Interviewer: The target is an ACT domain-containing protein from a Gemmatimonadales bacterium: MHAQYTVTALTEKENSSFLRLISAMGRHRIAIESYACSTSRSGATYKHVLTVRARPEGMRRAVKQIGGYVGVLGICYRGLEENANSEKAG

The starting nanobody, numbered sequentially along its chain, is: EVQLVESGGGLVQPGGSLRLSCAASGRTISDYIMAWFRQAPGQEREFVAGISRGDGLTLYADSVRGRFTNSRDNSKNTLYLQMNSLRAEDTAVYYCAAYRSEWYGVFKNPKAYNYWGQGTLVTVSS

Designer: All structures and binding outcomes here are predicted, not measured.

Interviewer: P110A and N114D change two binder CDR3 residues with no steady target contact. Would this design bind better or worse than the start?

Designer: Worse, in the prediction, with no reliable binding pose. Contacts don't explain it, though either residue might help shape the loop. The start remains the working design.

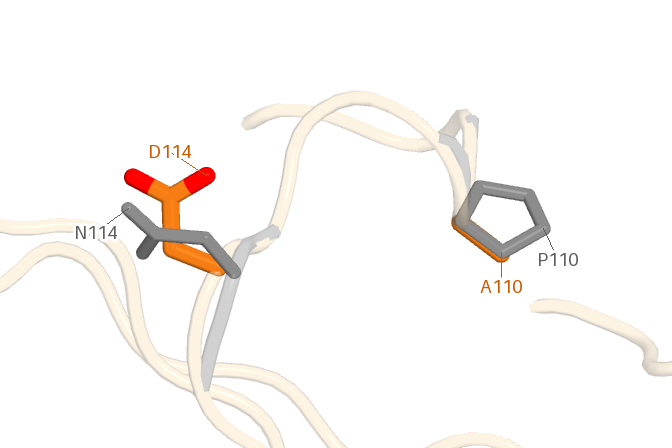
P110A and N114D overlaid on the earlier pose, with old side chains gray and new ones orange; target residues, blue in these close-ups, are too distant to appear. These views use one predicted model apiece and draw its polar contacts as dashes; a bond that most other predictions lack is treated as absent in the text.

Interviewer: Binder Asp55 in CDR2 forms a salt bridge with target Arg60, and binder Phe107 in CDR3 rests against target Cys76. Are D55Y and F107R likely to strengthen binding?

Designer: No, they probably weaken it greatly, and no convincing pose emerges. Removing a charge pair and putting a charge into a nonpolar contact could each hurt.

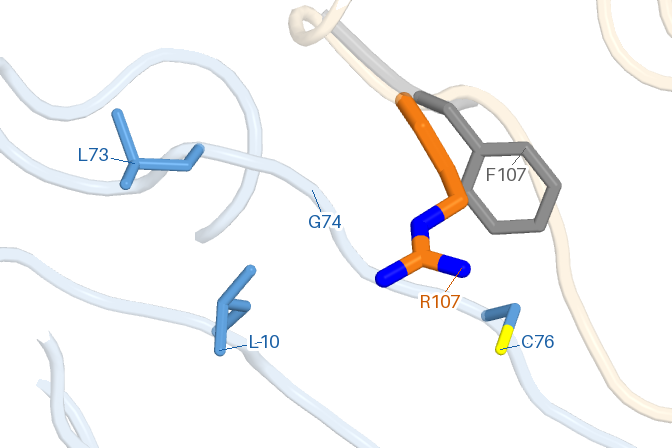
F107R overlaid on the earlier pose, near target Leu10, Leu73, Gly74 and Cys76.

Interviewer: Binder Gly105 grazes target Ile75 and Cys76. Can G105T, with F107I at the neighbouring Cys76 contact, be regarded as beneficial?

Designer: No, the pair is predicted to be highly detrimental, leaving the pose uncertain. Both new residues branch close to the backbone and may fit poorly against the target's strand.

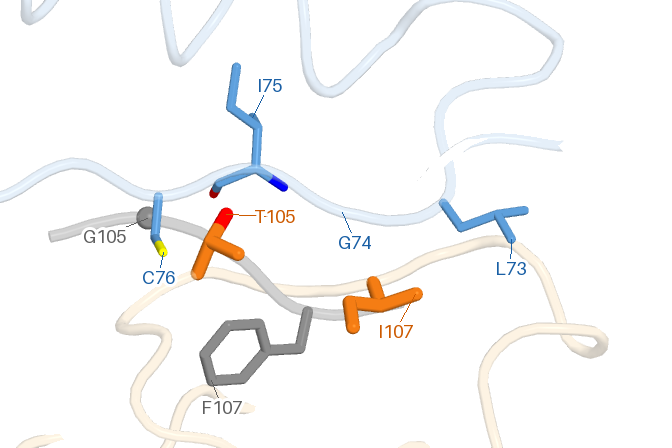
G105T and F107I beside target Leu73 through Cys76.

Interviewer: In CDR3, Glu102 touches target Arg78, while Trp103 covers target Thr6, Cys76, Tyr77 and Arg78. Would E102D with W103K bind better or worse?

Designer: Neither; the prediction is about the same. Asp102 forms a salt bridge with Arg78, while Lys103 keeps only Cys76 and Arg78. The charge pair may offset the lost packing. Neither edit is kept.

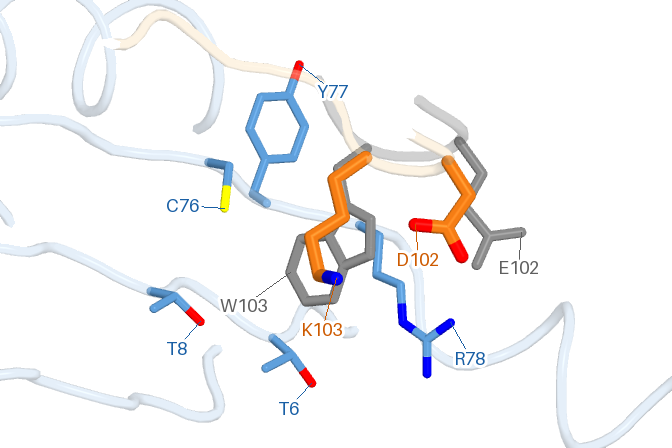
E102D and W103K near target Thr6, Thr8 and Cys76 through Arg78.

Interviewer: Binder Tyr104 lies against target Tyr77, their backbones hydrogen bonded, and binder Asn109 brushes target Leu73. Are Y104E and N109S likely to strengthen binding?

Designer: Yes, likely, and both enter the working design. Glu104 and Ser109 preserve those contacts, and binder Asp55 gains a hydrogen bond to Tyr77. Position 104 apparently needs no ring, as suits a backbone interaction, but neither edit can be credited alone.

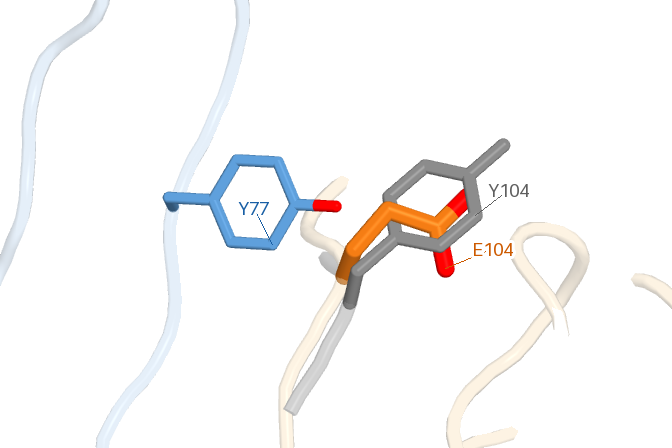
Y104E beside target Tyr77.

Interviewer: Binder Tyr99 has no steady contact. Binder Lys108 hydrogen bonds to the backbone of target Gly67, Tyr69 and Val72, and meets Leu73 through both backbone pairing and packing. Can Y99N with K108W be considered beneficial?

Designer: No, it is computed to be very detrimental, with no dependable pose. Lysine's small charged tip can serve several backbone oxygens at once, which tryptophan probably cannot reproduce. Y99N may also contribute.

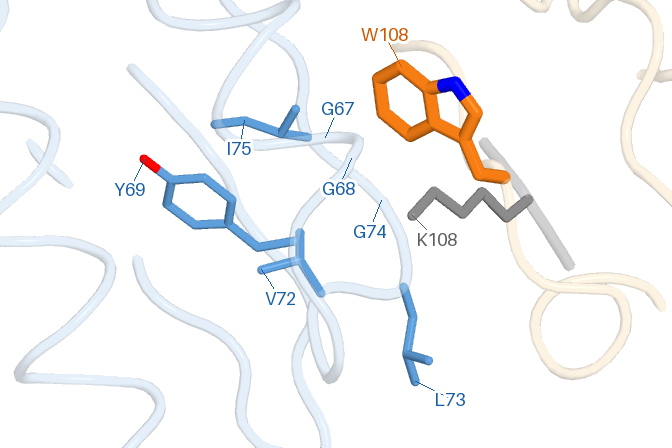
K108W near target Gly67 through Tyr69 and Val72 through Ile75.

Interviewer: Binder Glu104 pairs with target Tyr77, and Gly105 skims Ile75 and Cys76. How would E104S with G105S compare with the working design?

Designer: Far worse, by prediction, and the pose is unresolved. Serine could still make the backbone bond at 104, so I suspect the loop needs glycine's small size or flexibility at 105.

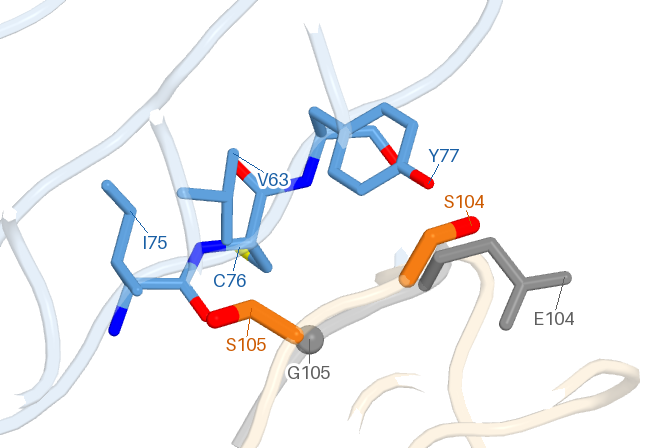
E104S and G105S overlaid on the earlier pose, near target Val63 and Ile75 through Tyr77.

Interviewer: In CDR2, Asp55 touches target Arg60 and hydrogen bonds to Tyr77, while Leu59 lies on target Lys64 and Gly67. Are D55N and L59P likely to help binding?

Designer: No, they probably weaken it severely; no trustworthy pose appears. Asparagine removes the negative charge facing Arg60, and proline may distort the backbone beside the target's helix.

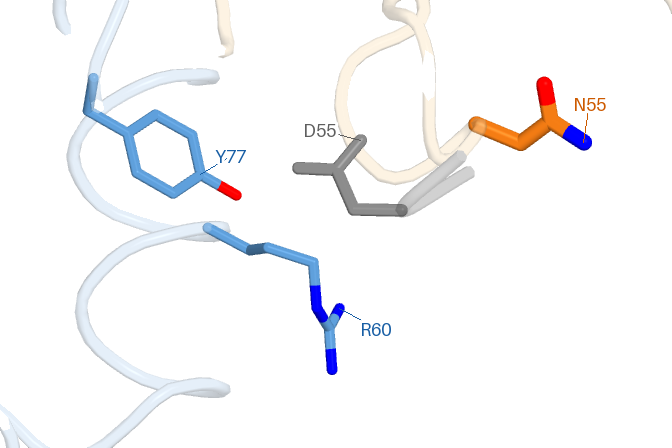
D55N overlaid on the earlier pose, near target Arg60 and Tyr77.

Interviewer: Binder Met34 in CDR1 has no steady contact, Trp103 covers target Thr6 and Cys76 through Arg78, and Val106 makes a backbone hydrogen bond with target Ile75. Can M34S, W103Y and V106F be regarded as beneficial?

Designer: Yes, they are predicted to be beneficial, and all are carried forward. Ser34 stays off the target, and Tyr103 gives up only Thr6. Phe106 keeps the backbone bond and reaches Val63 and Lys64, plausibly linking the target's strand and helix. In CDR2, Leu57 gains packing against Arg60, and Thr58 a backbone hydrogen bond to Lys64.

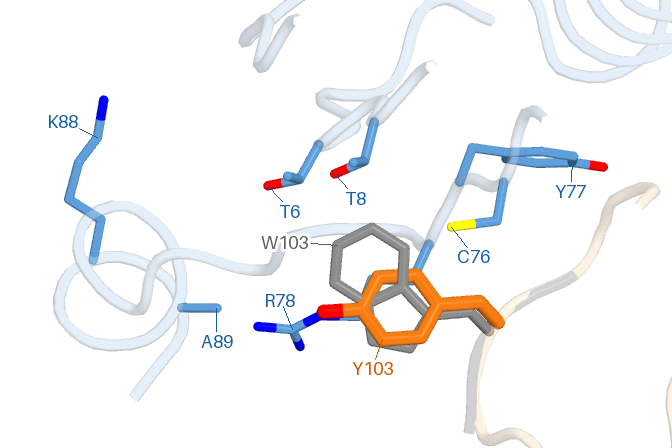
W103Y near target Thr6, Thr8 and Cys76 through Arg78.

Interviewer: Y103W and F106V reverse two of those edits, replacing the rings on target Cys76 through Arg78 and on Val63 and Lys64. Would that bind better or worse?

Designer: Worse, as modelled. Trp103 regains Thr6, but Val106 misses the helix and Thr58 loses its bond. Ser34 is still present, so Tyr103 and Phe106 matter as a pair, with the contacts pointing toward Phe106. Both stay.

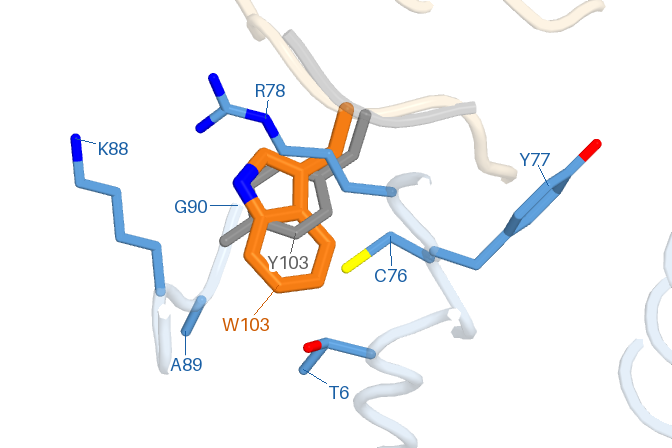
Y103W near target Thr6 and Cys76 through Arg78.

Interviewer: Binder Asp55, Leu59 and Phe107 touch target Arg60, Gly67 and Cys76 respectively. Are D55L, L59Y and F107V likely to strengthen binding?

Designer: No, they probably weaken it sharply. Tyr59 adds Gly68, but Leu55 hardly reaches Arg60, and Val107 only grazes Leu73, Gly74 and Cys76. Binder Leu57 and Thr58 lose Lys64, and Lys108 loses Tyr69. The lost charge and smaller side chain at 107 may loosen both loops.

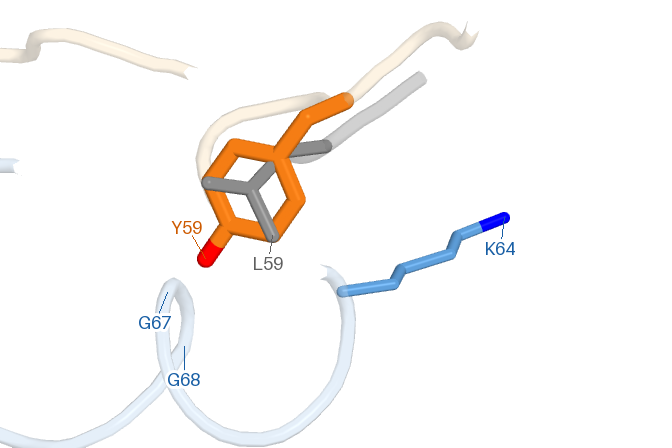
L59Y beside target Lys64, Gly67 and Gly68.

Interviewer: Binder Thr58 has its backbone bond to target Lys64, and Phe107 sits on Cys76. Can T58A with F107W be called beneficial?

Designer: No, it is predicted to be detrimental. Ala58 keeps the bond, and Trp107 touches Gly74 as well as Cys76, so contacts don't explain the decline. A larger ring is not necessarily a better fit.

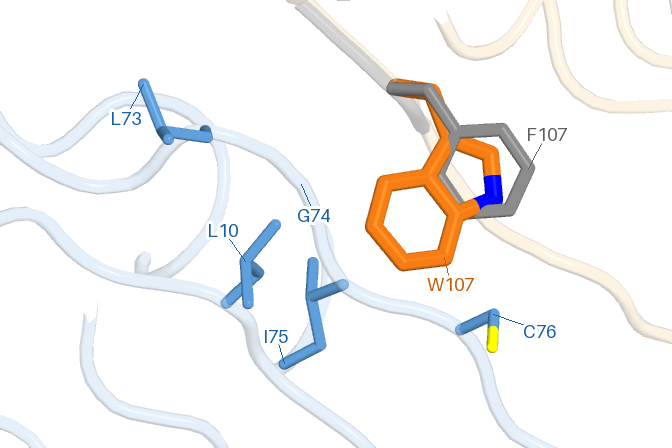
F107W near target Leu10 and Leu73 through Cys76.

Interviewer: Binder Leu57 rests on target Arg60 and Lys64, Phe107 on Cys76, and Lys108 binds the backbone of Gly67, Tyr69, Val72 and Leu73. Would L57P, F107L and K108R bind better or worse?

Designer: The prediction is far worse. Pro57 and Leu107 make only glancing contacts. Arg108 holds Leu73 but loses the other backbone partners, suggesting that positive charge needs lysine's shape here. Binder Glu104 gains a hydrogen bond to Tyr77, apparently too little to compensate.

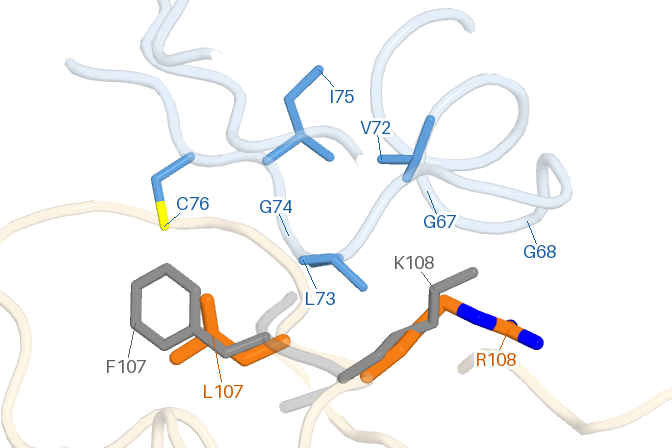
K108R and F107L near target Gly67, Gly68 and Val72 through Cys76.

Interviewer: Binder Tyr99 has no steady contact, and Glu104 packs and pairs backbones with target Tyr77. Are Y99V and E104N likely to strengthen binding?

Designer: Yes, likely, and both join the working design. Val99 stays off the target, Asn104 keeps the same Tyr77 contacts, and binder Leu57 loses Lys64. The contacts leave this gain unexplained; loop shape may be involved.

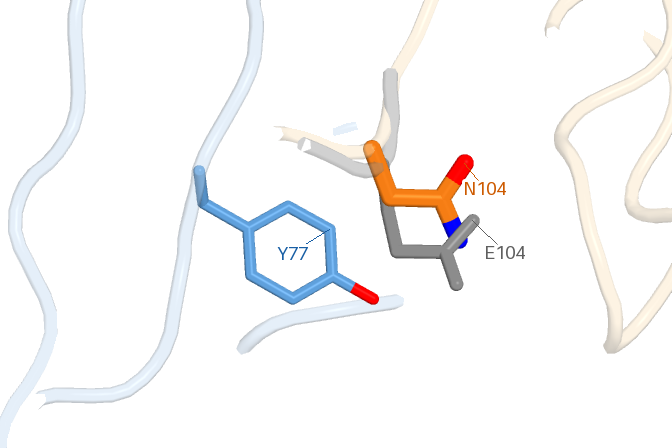
E104N beside target Tyr77.

Interviewer: Binder Leu59 touches target Gly67, Tyr103 covers Cys76 through Arg78, and Phe106 spans Val63, Lys64 and Ile75. Can L59K, Y103E and F106L be regarded as beneficial?

Designer: No, they are modelled as strongly detrimental, without a credible pose. Two packing rings go at once, and Lys59 may be repelled by target Lys64. Their shares can't be separated.

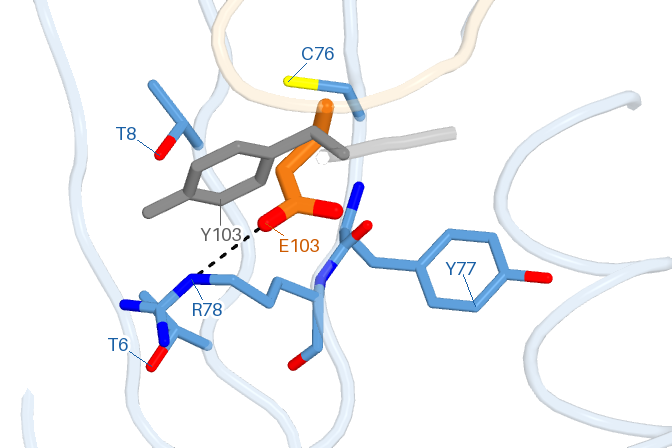
Y103E near target Thr6, Thr8 and Cys76 through Arg78.

Interviewer: Binder Asp55 forms a salt bridge with target Arg60, Leu57 leans on that arginine, and Gly105 brushes Val63, Ile75 and Cys76. Would D55W, L57D and G105M bind better or worse?

Designer: Far worse, in the prediction, with no settled pose. The salt bridge at 55 becomes impossible, Asp57 replaces nonpolar packing, and methionine may crowd the strand.

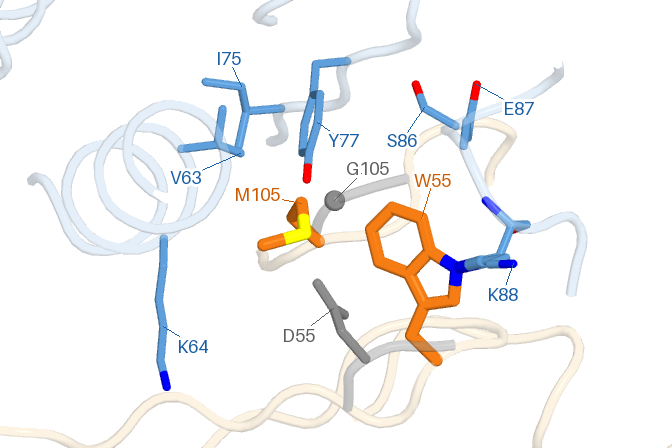
G105M and D55W near target Val63, Lys64, Ile75 and Tyr77.

Interviewer: Which design is best overall?

Designer: The working design, predicted to bind far better than the start, with a confident interface. It carries M34S, Y99V, W103Y, Y104N, V106F and N109S: EVQLVESGGGLVQPGGSLRLSCAASGRTISDYISAWFRQAPGQEREFVAGISRGDGLTLYADSVRGRFTNSRDNSKNTLYLQMNSLRAEDTAVYYCAAVRSEYNGFFKSPKAYNYWGQGTLVTVSS

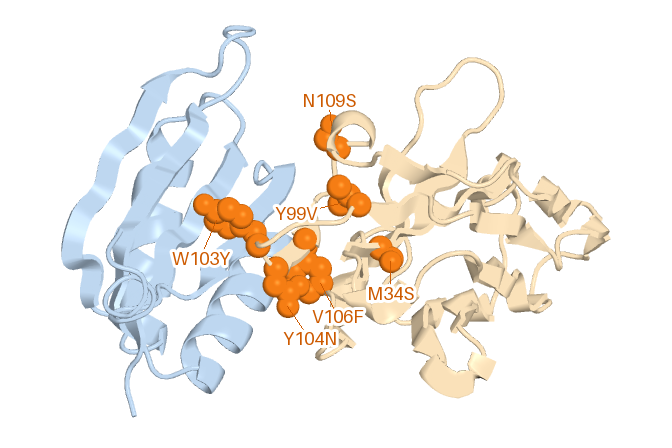
The whole final complex, target pale blue and binder pale orange, with side chains that differ from the start as orange spheres.

Interviewer: What does this target want from a binder?

Designer: The predictions favor a CDR3 that pairs backbones with the target's strand: binder 104 with Tyr77, 106 with Ile75 and 108 with Leu73. Position 104 accepts several side chains, with asparagine in the best design. Lysine suits 108, reaching the backbone of Gly67, Tyr69 and Val72. Tyr103 and Phe107 cover the strand around Cys76, while Phe106 reaches Val63 and Lys64 on the helix.

They also favor acidic residues at binder 55 and 102, facing target Arg60 and Arg78, leucines at 57 and 59 against the helix, and a backbone bond from 58 to Lys64.

They disfavor prolines at 57 or 59 and replacing Asp55, Gly105, Phe107 or Lys108. Every design with such an edit fares worse, though each also carries other edits, so these cautions are inferences.